# Fitting a minibinder to a bacterial GIY-YIG domain protein

The most distinctive residue at this site is a loop lysine that the starting minibinder surrounds with hydrogen bonds, a salt bridge and an aromatic ring. It belongs to the target, a bacterial GIY-YIG domain-containing protein.

Target sequence: MLHFYIARCADNSLYCGSCKDLQSRENIHNTGKGAKYTRSRRPIRIVYSEEFPTLSEAMRREAQVKRWTKAQKEMLIRKHIRQ

Starting binder: SREAILSELYDRFEEAKDELEDVAPGLADEMERNLPPDPGAALNLSEAQFRRITVEQFAEMFGIRLTPEERERAEELVAVMRAVAELEARQ

The predicted pose of the binder on its target:
């Protein structure tokens, strides 16, 4: 299974991505080997994820959610936590 | 096996996207959003022609001037995205 995810950065900003393995991707970010955005905002935590059969599907979800406002992304995270 | 090849391509995708973000912030996201989703339409092109034409079309469409390094990174991302899409479509 592939993942779309939302990470919370140290400055409370949100970063969206897609990956094969959530824990490995979080570690890559926190060791400074990931995206430039998260490198200066470490530590990060993945606070939301969705599973997909293919990377292509996870990427389409990522592209959709990236266009959302921060408030909309926060609403998505909040609903997941209440589950 | 198909699963092993896909797993390796997924790792390469993560690396290629991060590398492009390092040299051209935000470009990888815009390419992901705007690249054609159907690699079948490009099957009549060589791999090199496909990635070069795709990057040129993207740069022209968005008025972006790419350095040689940025072009090389963008072409690598296109190549990996095409390989993933082609293999995922074969079932």
């Amino acid at each position: 299974m592939l993942h779309f995810y939302i990470a919370r950065c140290a400055d409370n900003s949100l970063y969206c991505g897609s990956c094969k393995d959530l824990q490995s991707r979080e570690n890559i970010h926190n060791t400074g080997k990931g995206a430039k955005y998260t490198r200066s905002r470490r530590p990060i935590r993945i606070v939301y994820s969705e599973e997909f059969p293919t990377l292509s599907e996870a990427m389409r979800r990522e592209a959709q959610v990236k266009r959302w406002t921060k408030a909309q992304k926060e609403m998505l995270i909040r609903k997941h936590i209440r589950q | 096996s198909r699963e092993a090849i896909l797993s390796e391509l997924y790792d390469r995708f993560e690396e290629a996207k991060d590398e492009l973000e390092d040299v051209a912030p935000g470009l990888a996201d815009e390419m992901e959003r705007n690249l054609p989703p159907d690699p079948g339409a490009a099957l009549n092109l060589s791999e090199a022609q496909f990635r070069r034409i795709t990057v040129e079309q993207f740069a022209e469409m968005f008025g972006i001037r790419l350095t040689p390094e940025e072009r090389e990174r963008a072409e690598e991302l296109v190549a990996v995205m095409r390989a993933v899409a082609e293999l995922e479509a074969r079932q």

All structures here, and every judgment of whether a mutation helps, hurts or preserves binding, are computed rather than measured. Each variant is built on and compared with the baseline, meaning the best design so far.

## Helix 1 and the loop facing target E62

E14K with E32V in the binder is expected to lower affinity for the target sharply. Binder E14 originally lies against target C19 and hydrogen-bonds to the backbone of K20, that loop lysine, while binder E32 rests on target M59 near E62. The variant cannot be placed reliably on the target. A lysine may be unwelcome near target K20 and R25, but neither mutation is tested alone.

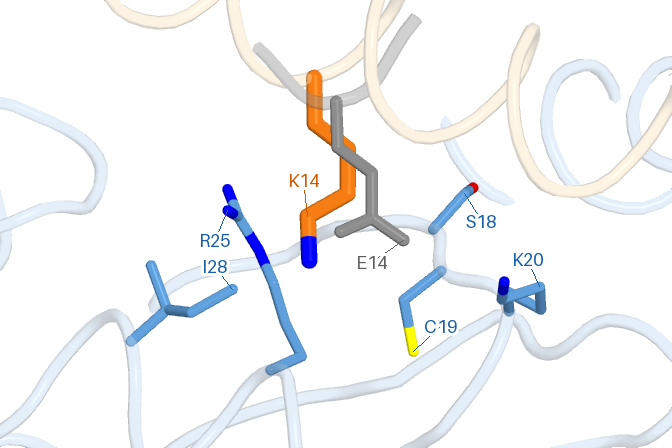
E14K, with the variant overlaid on the earlier pose, showing the old side chain in gray, the new in orange, and target residues including C19, K20 and R25 in blue. The close-ups each come from a single predicted structure, whose polar contacts are dashed; the text goes by what most predictions agree on, which may be fewer bonds.

Once E32P is introduced, the predicted interaction weakens greatly. Proline removes the negative charge beside target E62, yet no dependable binding geometry emerges. Its ring restricts the backbone, which may distort the binder loop at this position.

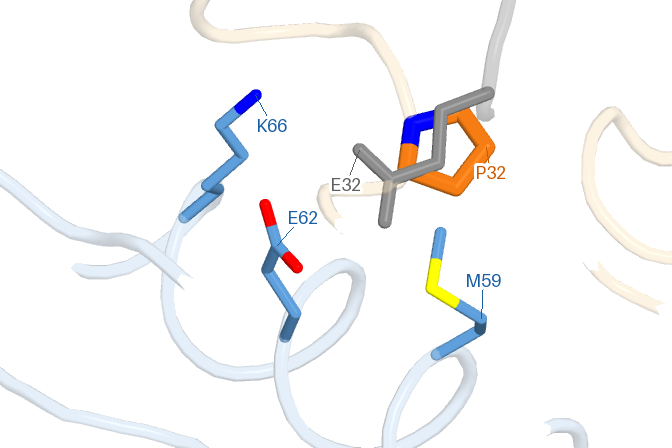
E32P beside target M59, E62 and K66.

The E32L variant is predicted to gain affinity and becomes the baseline. Leucine sits against target E62, where glutamate brought a like charge, and the backbone of binder S7 gains a hydrogen bond to target K20. The likely benefit is relief of repulsion without proline's constraint. Valine also removes the charge, but its effect cannot be separated from E14K.

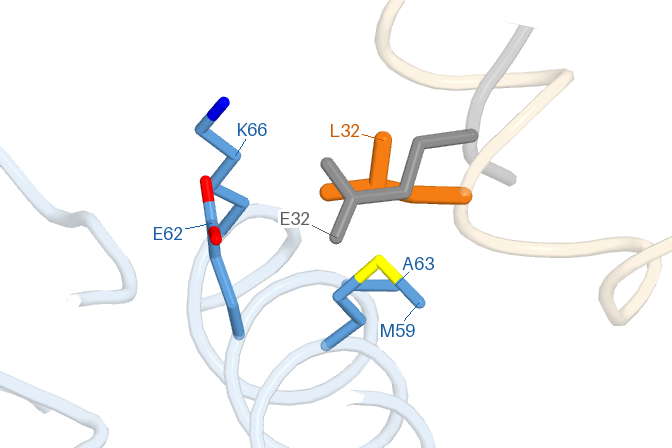
E32L among target M59, E62, A63 and K66.

E30D in the binder is expected to lower affinity, so it is dropped. Binder E30 has no persistent target contact, while the shorter aspartate just grazes target R67. Binder E14 also gains a salt bridge to target R25. These contacts do not explain the loss.

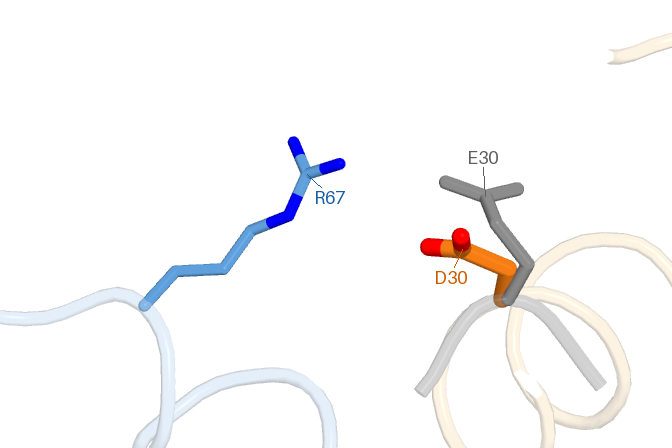
E30D near target R67.

## Around target L55 and along the binder loop

Once V84I is introduced, the modelled interaction persists essentially unaltered, and the baseline keeps valine. Both side chains reach from binder helix 4 to target L55, so this hydrophobic contact seems to accept an extra carbon without rewarding it.

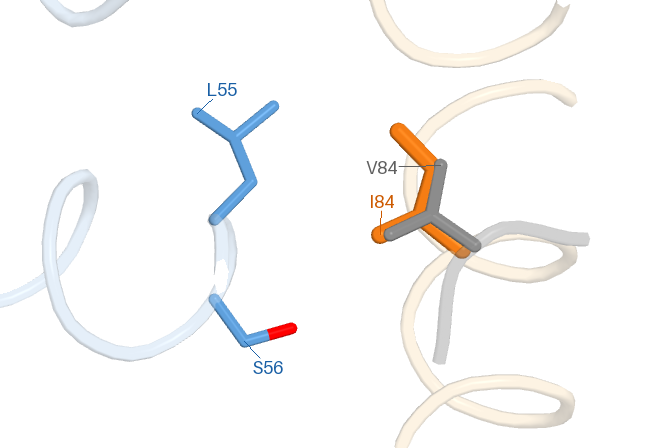
V84I beside target L55 and S56.

The P36V variant is predicted to keep roughly the baseline's affinity and is not retained. The loop proline only brushes target S56 and M59, whereas valine settles against M59 and R60, and binder L32 picks up target A63. The added packing brings no evident advantage.

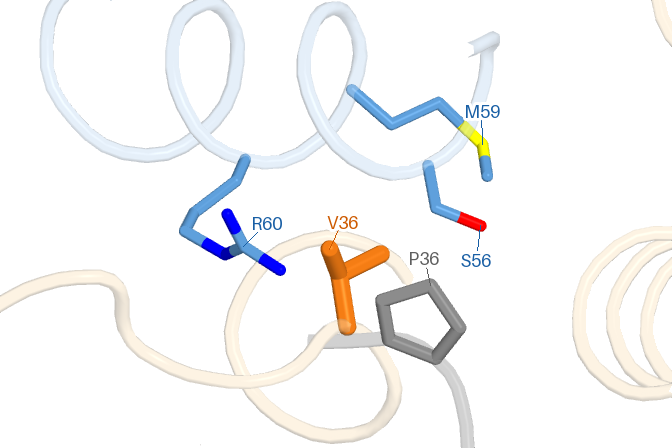
P36V with target S56, M59 and R60, the old binder overlaid on the new pose.

D38N in the binder is expected to leave affinity intact, and the baseline stands. Neither aspartate nor its neutral amide counterpart holds a contact with the target, which probably explains why the charge matters little.

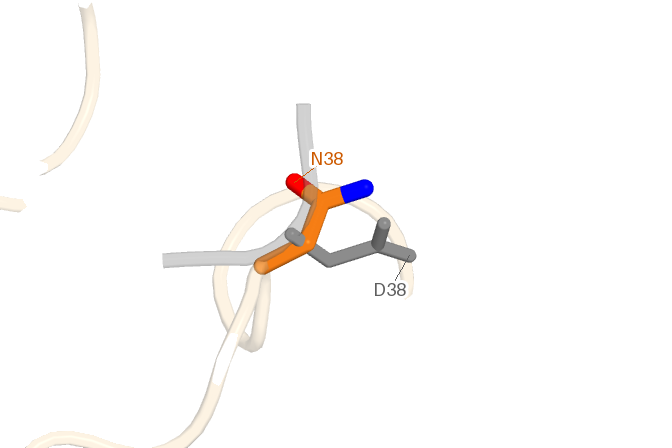
D38N, with no target residue close enough to draw.

Once L35V and D38N are introduced together, predicted binding stays about the same, and neither is kept. Both loop positions lack a stable target partner before and after. The backbone hydrogen bond from binder S7 to target K20 disappears at no apparent cost.

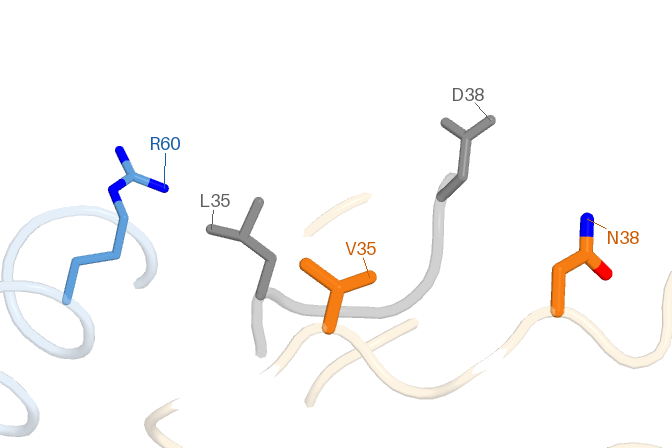
L35V and D38N, shown with target R60.

## The basic patch at target R39

The D22K variant is predicted to lose a great deal of affinity. In the baseline, D22 on binder helix 1 forms a salt bridge with target R39, lies against K36 and hydrogen-bonds to its backbone. Lysine gives these up and puts a positive charge beside R39. Binder D18 also loses its packing against target A35, and binder S7 its backbone bond to target K20. Turning attraction into repulsion is the likeliest cause.

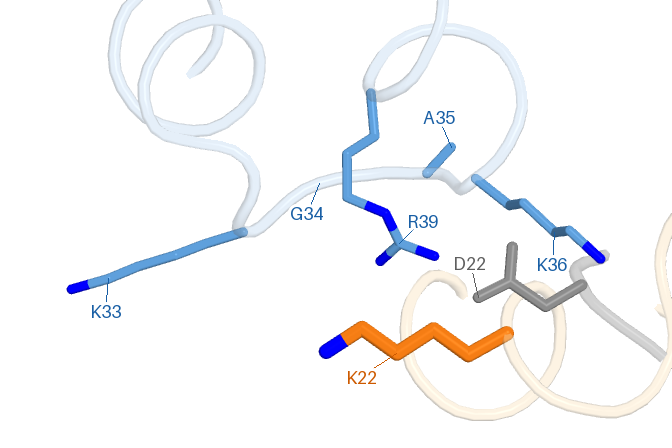
D22K facing target A35, K36 and R39.

## The binder loop and helices 3 and 4

L35V alone is expected to leave affinity intact, so leucine stays. Neither side chain engages the target consistently in this pose, in keeping with the neutral result alongside D38N.

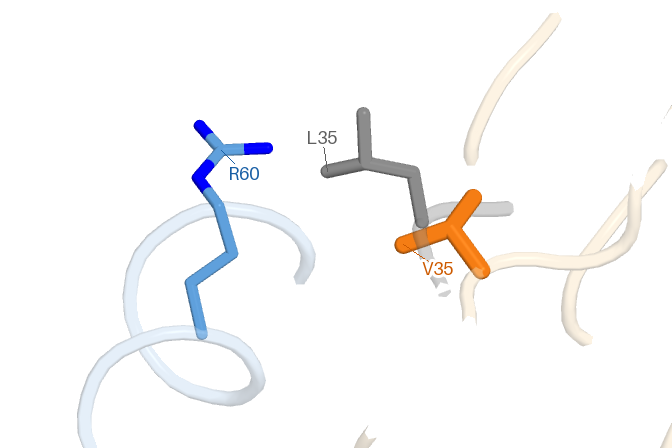
L35V, shown with target R60.

Once V84T is introduced, the computed interaction weakens severely. Threonine is about the size of valine and still meets target L55, but it swaps a methyl for a hydroxyl. Since isoleucine is tolerated, the position appears to need nonpolar character, perhaps because burying an unpaired hydroxyl is costly.

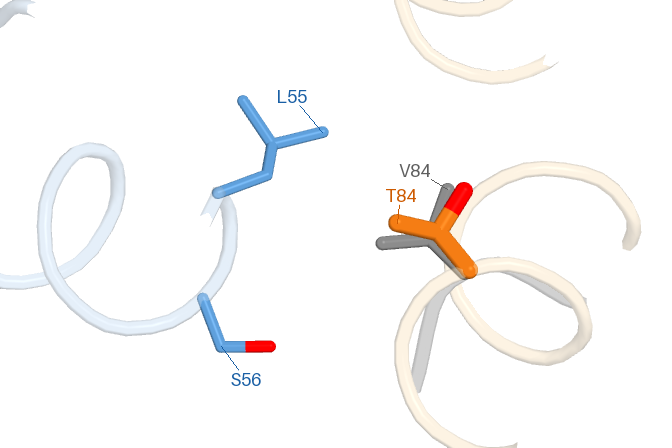
V84T beside target L55 and S56.

The M61L variant is predicted to match the baseline's affinity and is not carried forward. This exchange of hydrophobic residues on binder helix 3 involves no lasting target contact on either side of the swap.

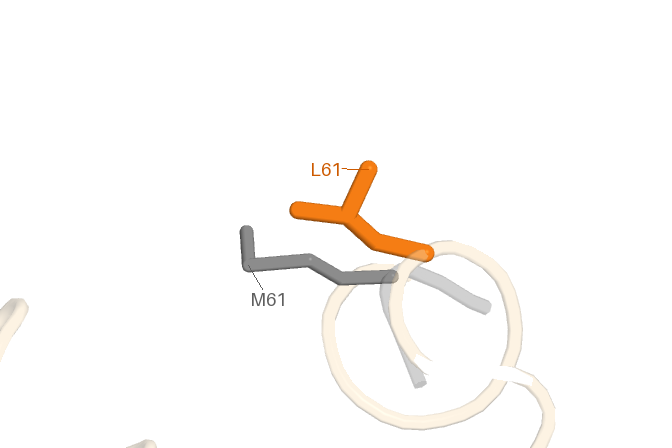
M61L, with no target residue near enough to show.

E30D with M31P in the binder is expected to raise affinity, and both join E32L in the baseline. Neither position holds a target contact before or after, but the binder shifts on the target. Binder F13 gains packing against target S18, binder K17 against target M59, and binder E21 against target Y15. Binder R33 leaves the like-charged target R67, while binder D29 gives up a salt bridge to target K66.

Because E30D alone is unfavorable, the proline appears to make the difference, possibly by reshaping the loop. Whether it would help without D30 is untested.

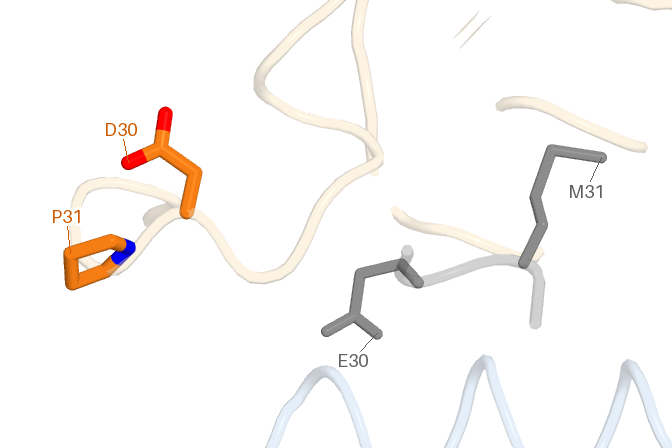
E30D and M31P, with the old binder overlaid on the new pose and no target residue close enough to draw.

## Helix 1 against target Y15 and K20

Once E21D and D29N are introduced, the predicted interaction weakens, and the pair is discarded. Binder E21 packs against and hydrogen-bonds to target Y15, and forms a salt bridge with K66 despite nearby E62. Aspartate keeps the hydrogen bond but loses the bridge and packs against target A35 instead. Binder residue 29 goes from skimming target Y37 to contacting Y15 and the L14 backbone.

Elsewhere, binder D18 gains a hydrogen bond to the target A35 backbone, and binder P39 leaves target R67. Shorter reach at position 21 could explain the loss, but neither mutation is isolated.

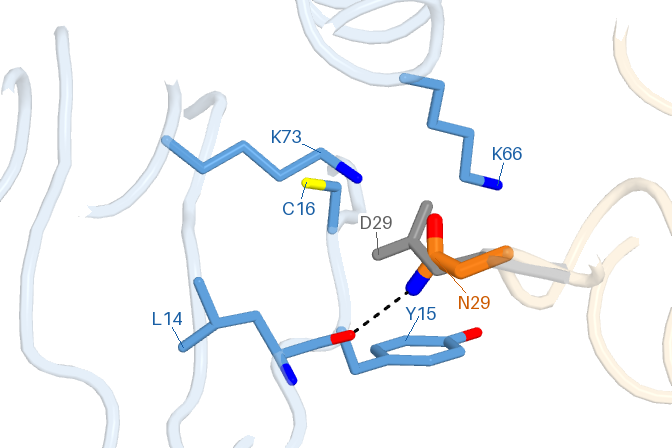
D29N with target L14, Y15 and K66.

The variant with Y10W and F50Y is predicted to lose affinity heavily. Binder residue 10 still lies against target L2 and K20, and binder residue 50 against target S56. Binder F13 loses target S18, while the binder D29 backbone gains a hydrogen bond to target Y37. The bulkier indole or the added hydroxyl could be responsible, but the contacts do not settle it.

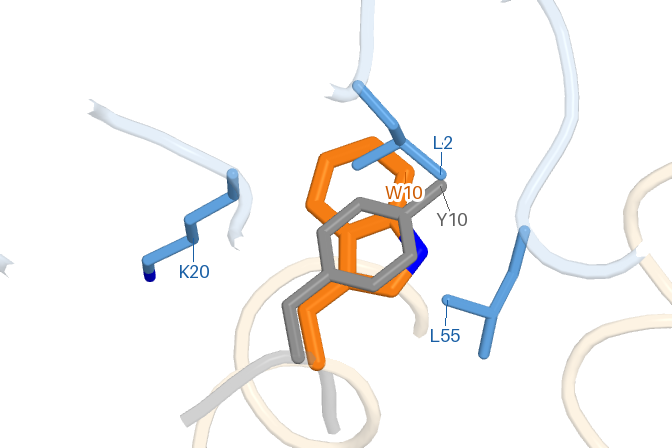
Y10W among target L2, K20 and L55.

## Helix 4 at target T54

E88H in the binder is expected to lower affinity drastically. Binder E88 rests on target T54 and hydrogen-bonds to the L55 backbone at the start of a target helix, where exposed amide groups generally suit a carboxylate. Histidine lacks that negative charge, and the variant has no reliable bound arrangement.

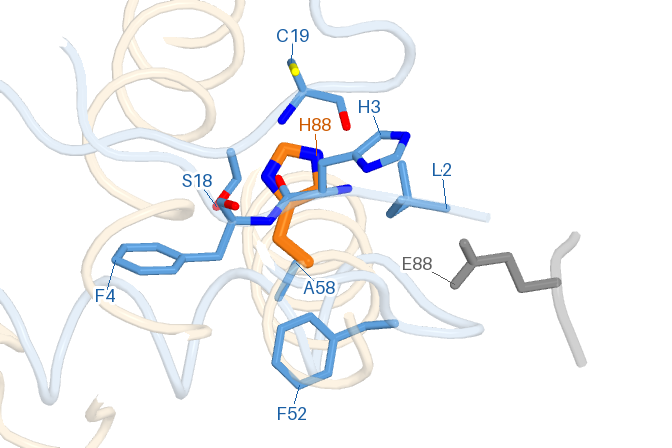
E88H, with the variant overlaid on the earlier pose, shown with target residues including L2, F4, C19 and F52.

Once E88M is introduced, modelled binding also weakens greatly, again with no trustworthy placement. Methionine is long and flexible but cannot replace glutamate's hydrogen bond to the target backbone. Together, the two substitutions suggest that the carboxylate itself matters.

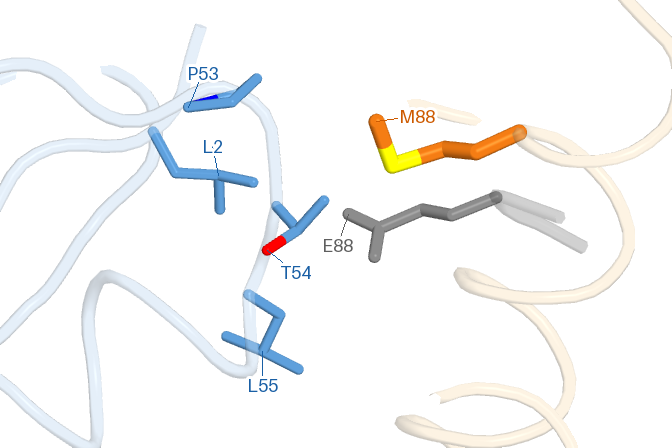
E88M near target P53, T54 and L55.

## What this target wants from a binder

The best design carries E30D, M31P and E32L, and is predicted to bind far better than the start, with a confidently modelled interface.

Final binder: SREAILSELYDRFEEAKDELEDVAPGLADDPLRNLPPDPGAALNLSEAQFRRITVEQFAEMFGIRLTPEERERAEELVAVMRAVAELEARQ

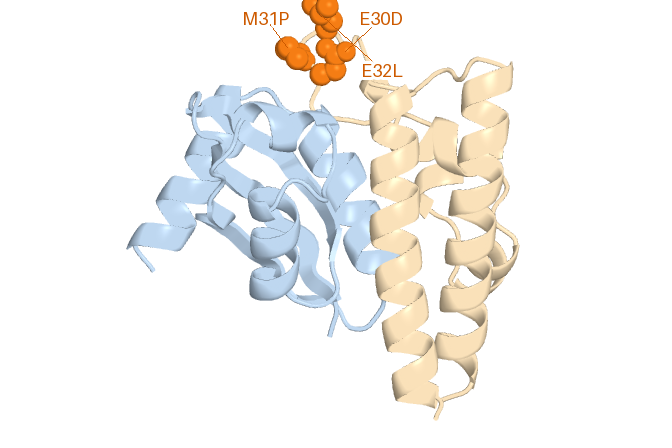
The final complex, with the target in pale blue, the binder in pale orange, and the side chains changed by E30D, M31P and E32L as orange spheres.

The predictions favor an acidic helix 1 facing the target's basic residues. Binder D11, D18, E21 and D22 pair with target K20, R25, K66 and R39 respectively, though only D22 is tested alone. Binder Y10 covers target L2 and K20, while binder F13, F62 and M81, all unmutated, gather around target M59. On helix 4, the models prefer valine or isoleucine at 84 against target L55, and glutamate at 88 to bond to that residue's backbone.

In the binder loop, the predictions favor leucine at 32 and the D30 and P31 pair. These may act through loop shape and reduced repulsion, since none is a steady contact in the final pose. The changes to avoid, by the same predictions, are a positive charge at 22, proline at 32, a polar side chain at 84, loss of the carboxylate at 88, and E30D alone, along with the pairs E14K/E32V, E21D/D29N and Y10W/F50Y.